The target was an RRM (RNA recognition motif) domain-containing protein from Pichia. The site ran along a helix and the loop after it, and extended to a second helix and its adjoining loop, offering a mix of hydrophobic side chains and exposed backbone.

Target sequence: MSNSQKHYQMNQQQFPIVQLKNLSFNHASSDLFALMGQFGNIQEIRVGSASNVETRGQALVVYTTLKAASLAVEKLSGFNYHGRYLIVRMYTPEPHLWKELSENGTVSTQ

The starting design was a 63-residue minibinder that met this site with two helices and the loop between them.

Starting sequence: SWKETRKLIKAAFDEAVANYKANGIDPKSKSKKGELAKKFMLQWFKKNYGQRGLDFAKKAFAQ

The predicted pose of the binder on its target:
């Protein structure tokens, strides 16, 4: 498969990544693994930094399967998590991020 | 269609437990992770299936 076809597939394909928004600032994010683990095997969770306006109150959950990510989105939409309604969406990563996740290229939490 | 709804609730319960175990979490254990998982499952079942779902899940955990 050519590099152009791989890039095109990323832009039109869903990935096993879920974005969480509207997370409470006053609760530890350590509970996310227990919340999100009911939908499938979790590869990793990246939590946004409270000091970063673009990522605060957010997290990315990387599952090992697309089915798990889809199930999480379906089942948790509007779920009340520590007093706030959770926003749960499928996430399309930039090519660089997906390469890191696929090759286990670890970055520190944000 | 209670029979159909109960089948969906049971399937969802069994699937959630299997998914937790794949993550190394036993929602029936007394560990901190297990009790958190159970708490989130009960909350989720009530939201998605109402009191019937909550009652089913509580009974399933008691067995």
């Amino acid at each position: 498969m050519s590099n152009s076809q791989k890039h095109y597939q990323m832009n039109q394909q869903q990935f096993p990544i879920v974005q969480l928004k509207n997370l409470s600032f006053n609760h530890a994010s350590s509970d996310l693994f227990a919340l999100m683990g009911q939908f499938g095997n979790i590869q990793e969770i990246r939590v946004g930094s409270a000091s970063n306006v673009e990522t605060r109150g957010q997290a990315l959950v990387v599952y090992t399967t697309l089915k798990a990510a889809s199930l999480a989105v379906e089942k948790l939409s509007g779920f009340n998590y520590h007093g706030r309604y959770l926003i749960v969406r499928m996430y399309t990563p930039e090519p660089h991020l997906w390469k890191e996740l696929s090759e286990n290229g670890t970055v520190s939490t944000q | 269609s209670w029979k159909e709804t109960r089948k969906l609730i049971k399937a969802a319960f069994d699937e959630a437990v299997a998914n937790y175990k794949a993550n190394g979490i036993d929602p029936k254990s007394k560990s901190k992770k297990g009790e958190l998982a159970k708490k989130f499952m009960l909350q989720w079942f009530k939201k998605n299936y109402g009191q019937r779902g909550l009652d089913f899940a509580k009974k399933a955990f008691a067995q």

All structures and outcomes here came from computation, so the verdicts reflect predictions and not measured affinities. Substitutions always refer to the binder, and each step was compared with the parent sequence, meaning the best design up to that point.

## Step 1: A16->L/N19->A/I25->V

In the binder's first helix, A16 grazed target Q38, while N19 lay against target Q38, F39 and G40 and hydrogen-bonded to the backbone of the first two. Loop residue I25 rested on target F33.

The variant severely underperformed in silico and could not be placed reliably on the target. Alanine cannot make the side-chain hydrogen bonds of N19, a plausible cause, though the other substitutions may have contributed.

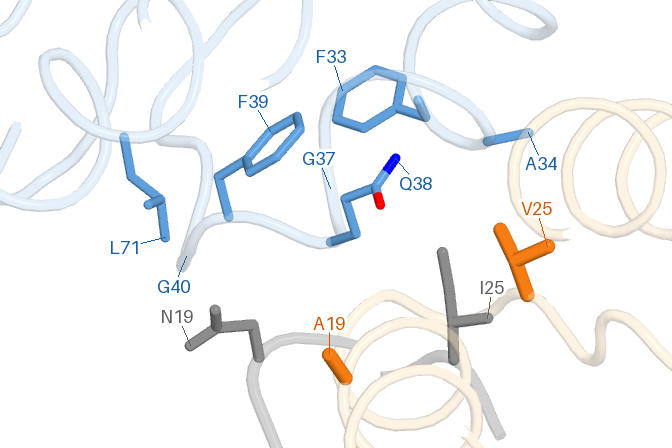
N19->A and I25->V near target F33, Q38, F39 and G40, with old side chains in gray, new ones in orange and target residues in blue. The close-ups each come from a single predicted structure, whose polar contacts are dashed; the description keeps to bonds found in a majority of the models.

## Step 2: E15->Q/N23->F

Also in the first helix, E15 formed a salt bridge with target K67. N23 touched target F33 and N41 and hydrogen-bonded to the target backbone at G37, G40 and I42.

Predicted affinity decreased sharply, and no dependable binding mode emerged. Phenylalanine probably brought too much bulk, and no hydrogen-bonding group, to a spot lined with polar backbone.

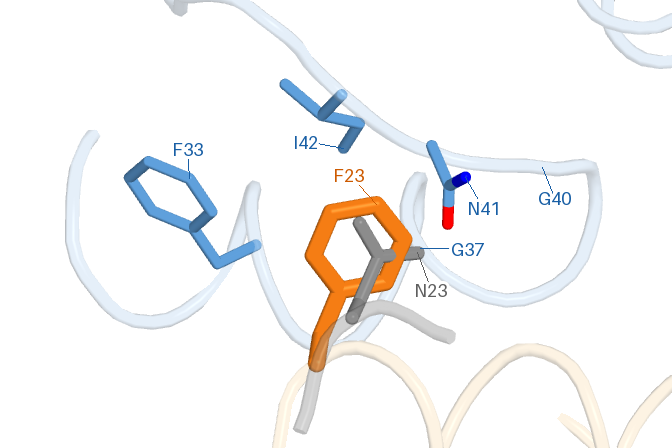
N23->F beside target F33, G37, G40, N41 and I42.

## Step 3: E15->N/F40->K/Q43->Y

Besides the salt-bridging E15, this step changed two residues in the second helix. F40 contacted target D31, A34, L35 and Y81, and Q43 leaned on target F79 while bonding to the backbone of target N80.

This combination scored far below the parent sequence, with its placement uncertain. A lysine charge beside target L35 may have been costly, but the three effects could not be separated.

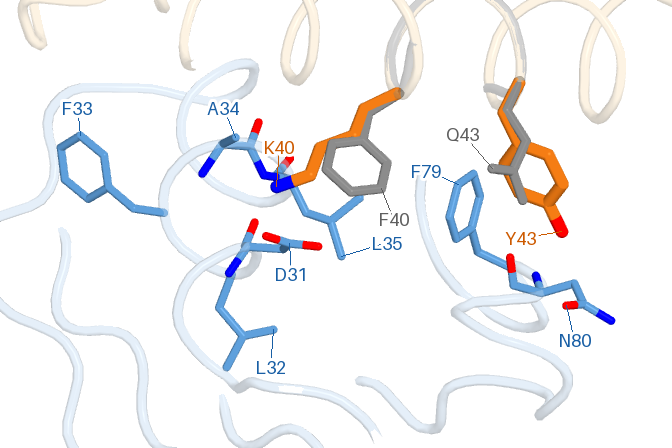
F40->K and Q43->Y overlaid on the parent's pose, near target D31, A34, L35, F79 and N80.

## Step 4: E15->Q/I25->M

Here the binder residues were E15, paired with target K67, and I25, which covered target F33.

The predicted effect was negative. Q15 made no lasting target contact, while M25 kept F33 and reached target A34, and binder W44 picked up target F39. The added contacts apparently did not make up for the lost charge pair, although methionine's flexibility could also have carried a cost.

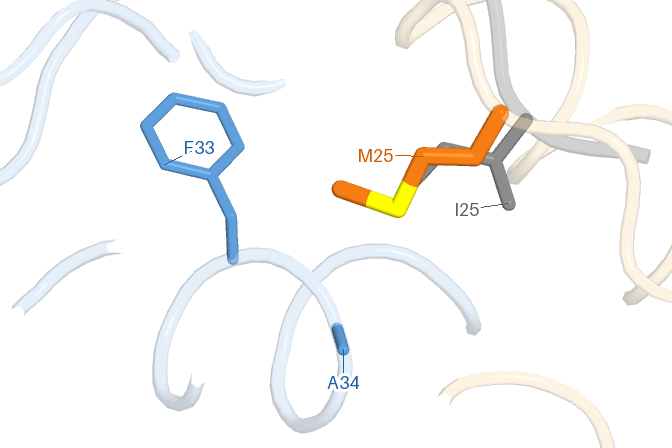
I25->M next to target F33 and A34.

## Step 5: Y20->F/N23->E/F40->L

Y20, in the first helix, lay along target A34, G37 and Q38 and hydrogen-bonded to the A34 backbone. N23 held the target's loop backbone, and F40 sat over target L35 and its neighbors.

A large decrease in predicted affinity followed, without a trustworthy model of the complex. Phenylalanine lacks the tyrosine hydroxyl, and glutamate cannot donate hydrogen bonds to backbone carbonyls, so two polar anchors may have gone at once.

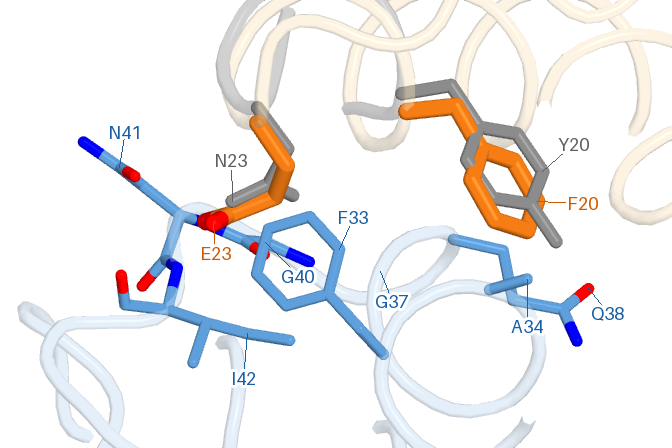
Y20->F and N23->E overlaid on the parent's pose, near target A34, G37, Q38, G40 and I42.

## Step 6: A16->G

Binder A16 made only glancing contact with target Q38.

On its own, this substitution scored far below the parent sequence and left the binder without a well-defined position. So light a contact hardly explains the result. Glycine may have destabilized the helix that presents N19, Y20 and N23.

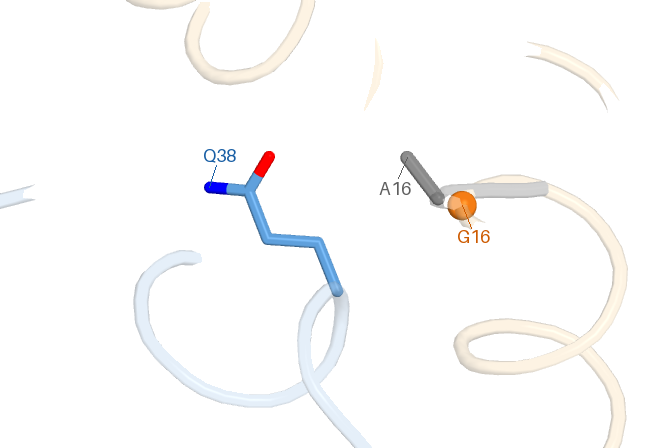
A16->G near target Q38.

## Step 7: E15->P/I25->Q/Q43->S

The original binder residues supplied the salt bridge to target K67, the cover over target F33, and the contacts with target F79 and N80, respectively.

The predicted effect was strongly negative, and no convincing complex was found. Proline tends to disrupt helices, glutamine is a more polar partner for F33, and serine has little reach. Any of these could have mattered.

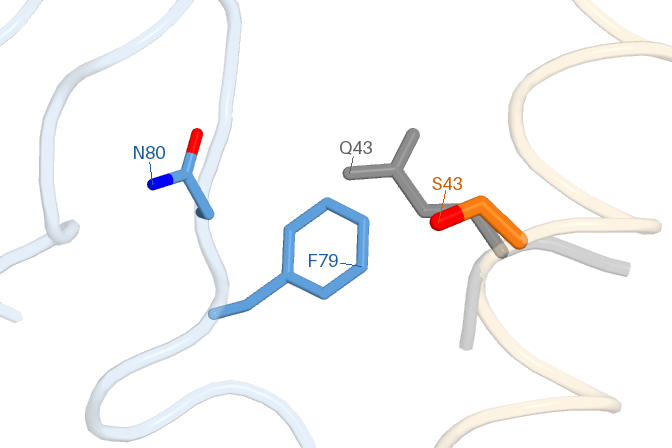
Q43->S beside target F79 and N80.

## Step 8: A16->N/A22->N/M41->Y

All three binder residues touched the target only lightly: A16 and second-helix M41 at Q38, and A22 at N41.

The variant underperformed by a wide margin in silico, with no settled docking position. Lost contacts offered little explanation. Larger side chains may have crowded the interface, and asparagine favors a helix less than alanine does.

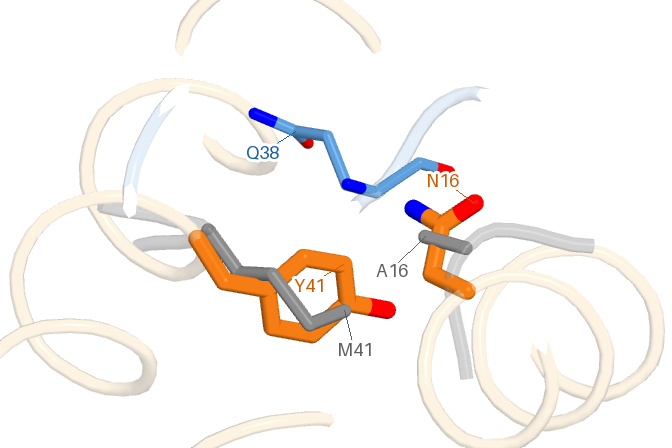
A16->N and M41->Y around target Q38.

## Step 9: N19->L/N23->K/F40->E

Binder N19 and N23 together hydrogen-bonded along the target backbone from G37 to I42, while F40 lay near target D31 and L35.

Predicted affinity fell steeply, and the model could not settle on an arrangement. Neither leucine nor lysine reproduces asparagine's short amide, and E40 may also have been repelled by target D31.

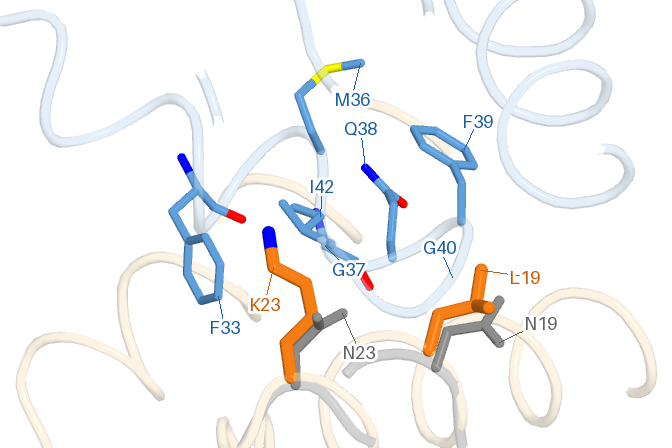
N19->L and N23->K overlaid on the parent's pose, near target G37, Q38, F39, G40 and I42.

## Step 10: N23->S/L36->M

N23 bonded to three target backbone positions, and L36, in the binder's second helix, touched target D31 and A34.

Although chemically mild, the pair scored far below the parent sequence and gave no reliable pose. Serine was probably too short to span the same backbone groups, though L36->M was not tested alone.

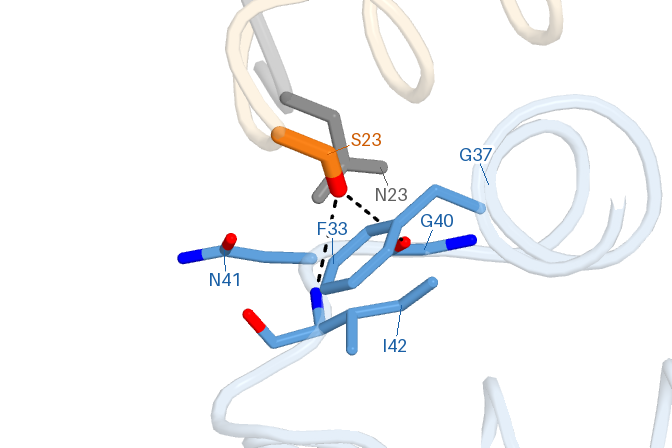
N23->S beside target G37, G40, N41 and I42.

## Step 11: A16->S/F40->N

Binder A16 brushed target Q38, and the ring of F40 contacted target D31, A34, L35 and Y81.

This variant outperformed the parent sequence in silico and replaced it. S16 still only brushed Q38, whereas N40 kept the L35 contact and hydrogen-bonded to the target's A34 backbone. Elsewhere, binder Y20 gained a backbone-to-backbone hydrogen bond with target G37, and binder N48 bonded to the backbone of target K75. Binder N23 traded its packing against target F33 and N41 for I42, and binder L36 lost target D31.

A small, neutral amide at position 40 may have let the binder settle into better hydrogen-bonding geometry, but neither substitution was isolated.

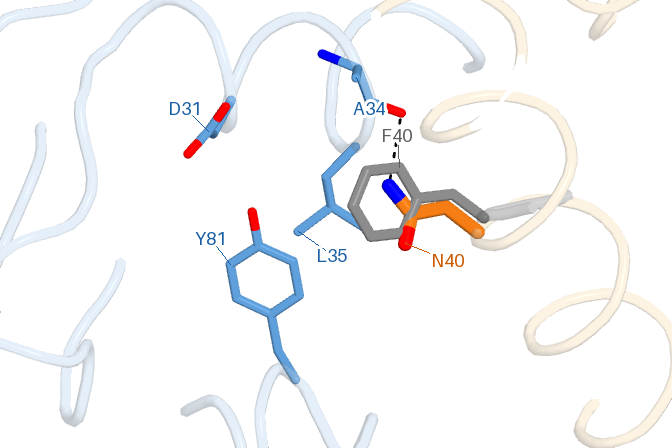
F40->N among target D31, A34, L35 and Y81.

## Step 12: N19->S/Y20->V/A37->E

In the new parent, N19 bonded to the backbone of target Q38, and Y20 to that of target A34 and G37. Binder A37, in the second helix, just reached target A34.

The predicted effect was large and negative, leaving the binding mode unresolved. Shortening both N19 and Y20 likely stripped away central contacts, and glutamate may not have fitted where alanine had been.

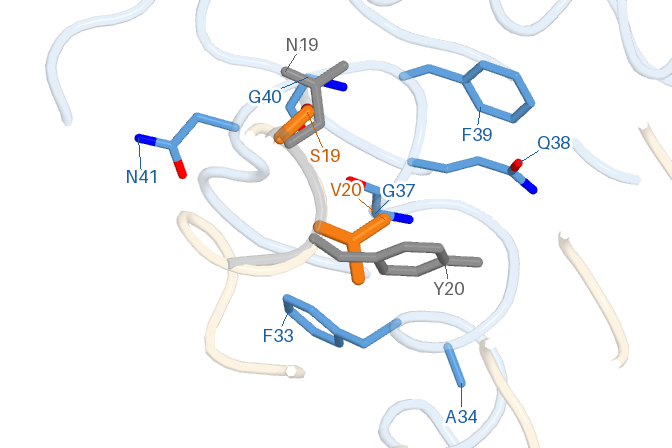
N19->S and Y20->V overlaid on the parent's pose, near target A34, G37, Q38, F39 and G40.

## Step 13: N19->D/Y20->F/K47->Q

N19 and Y20 gripped the target around Q38. Binder K47, in the second helix, lay along target G78 and F79 and bonded to the backbone of target S77.

Predicted affinity decreased greatly, and no credible complex was modelled. D19 and F20 roughly preserve shape but each removes a hydrogen-bond donor, suggesting that shape alone was insufficient. The loss of K47 could also have contributed.

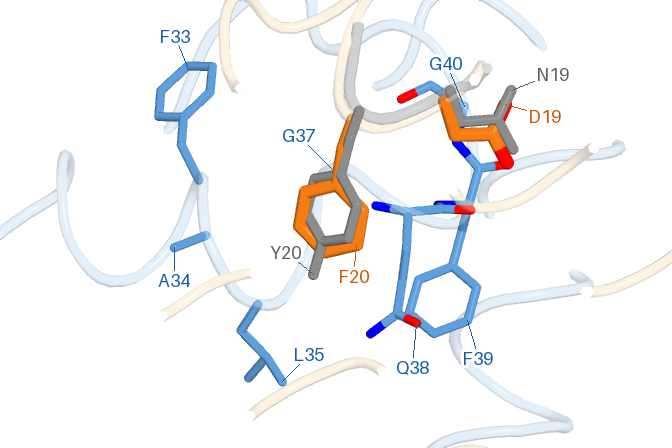
N19->D and Y20->F overlaid on the parent's pose, near target A34, G37, Q38 and F39.

## Step 14: K3->E/S16->A/M41->L

Binder K3, early in the first helix, had no persistent target contact, while S16 and M41 each skimmed target Q38.

The predicted effect was positive, and this became the parent sequence, with N40 retained and position 16 back to alanine. E3 still made no steady contact, and A16 and L41 still skimmed Q38, so contacts did not explain the gain. Alanine at 16 and glutamate near the N-terminus might both have stabilized the helix.

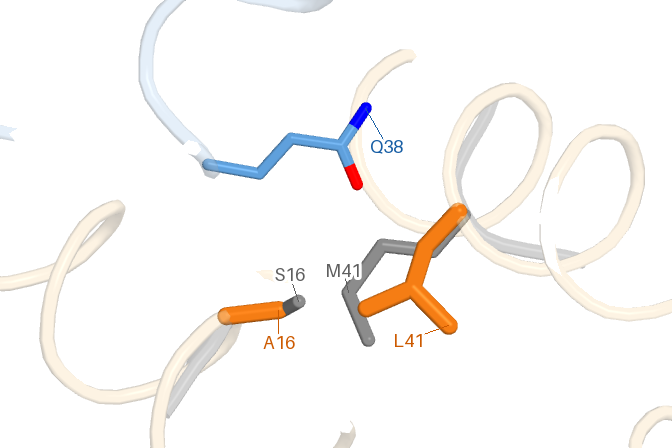
S16->A and M41->L near target Q38.

## Step 15: W44->I

By this point W44, in the binder's second helix, hydrogen-bonded to target Q38 and contacted target Q38, F39, K75 and F79.

Predicted affinity increased, and the substitution was carried forward. I44 nestled against target L76 and F79, while binder Q43 lost its bond to the backbone of target N80. As the only substitution, it accounted for the gain, even though it touched fewer residues. A compact aliphatic side chain probably fitted this hydrophobic patch better than the broad indole.

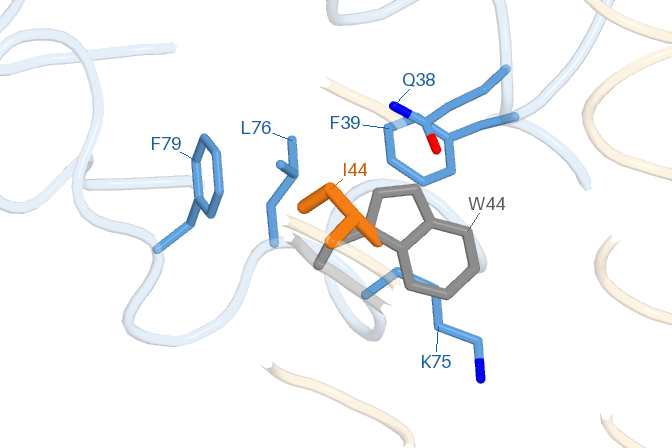
W44->I among target Q38, F39, K75, L76 and F79.

## Step 16: Y20->N/A37->N

Binder Y20 now hydrogen-bonded to target Q38 as well as to the backbone of target A34 and G37. Binder A37 lightly touched target A34.

The pair badly underperformed in silico, and its position on the target was uncertain. Asparagine can donate hydrogen bonds but lacks tyrosine's reach and ring surface, and N37 may have added crowding.

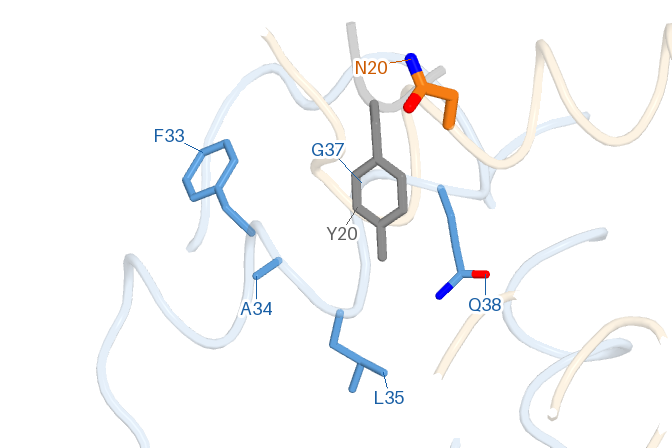
Y20->N overlaid on the parent's pose, near target A34, G37 and Q38.

## Step 17: L41->N/I44->K

Binder L41 made marginal contact with target Q38, and I44 sat against target L76 and F79.

The variant scored far below the parent sequence and yielded no dependable complex. Putting a charge against the hydrophobic patch was a likely cause, though asparagine at 41 may also have weakened the helix.

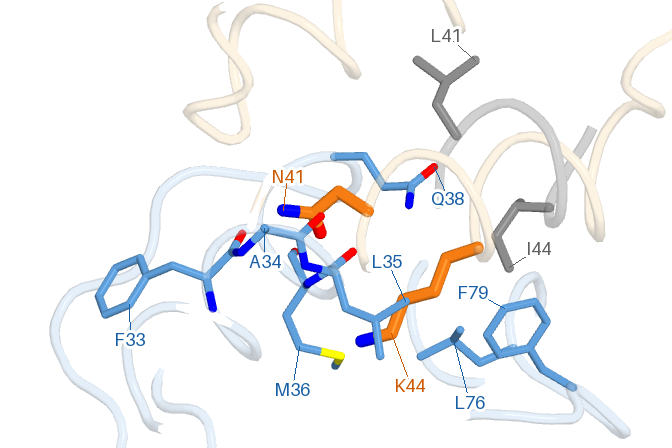
L41->N and I44->K overlaid on the parent's pose, near target Q38, L76 and F79.

## The resulting design

The best design came from step 15 and differed from the start by K3->E/F40->N/M41->L/W44->I. It scored far above the starting design, with a confidently predicted interface.

Final sequence: SWEETRKLIKAAFDEAVANYKANGIDPKSKSKKGELAKKNLLQIFKKNYGQRGLDFAKKAFAQ

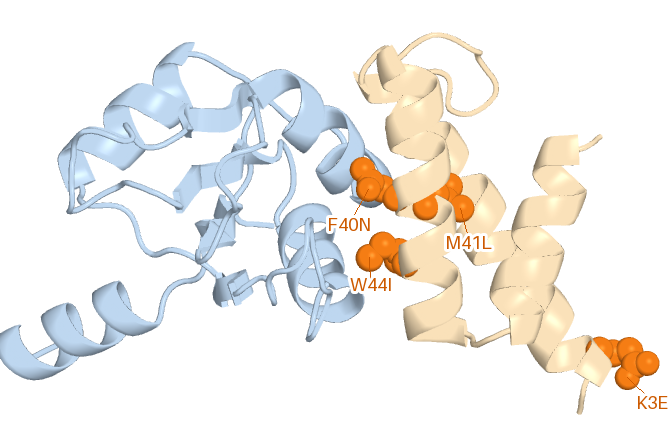
The whole final complex, with the target in pale blue, the binder in pale orange and side chains that differ from the start as orange spheres.

## What the predictions favored

The predictions favored a binder that hydrogen-bonded to the target's exposed backbone from A34 to I42. Binder N19, N23 and N40 did this with short, neutral amides, and Y20 added both a hydroxyl and a ring lying along the target helix. Every variant that replaced N19, Y20 or N23 fared much worse, although each carried other substitutions too.

Hydrophobic contacts flanked that network, with binder I25 on target F33 and a compact I44 on target L76 and F79. Binder Q43 and K47 also lay against F79, while K47 bonded to the backbone of target S77, and binder N48 and Y49 bonded to target K75. Keeping E15 appeared preferable, though its salt bridge was not among the final design's contacts.

The clearest thing to avoid was glycine at binder position 16, where small alanine and serine were both tolerated. Evidence from combined substitutions also argued against larger residues at 16 and 37, charges at 40 and 44, and removing the hydrogen-bond donors at 19, 20 and 23.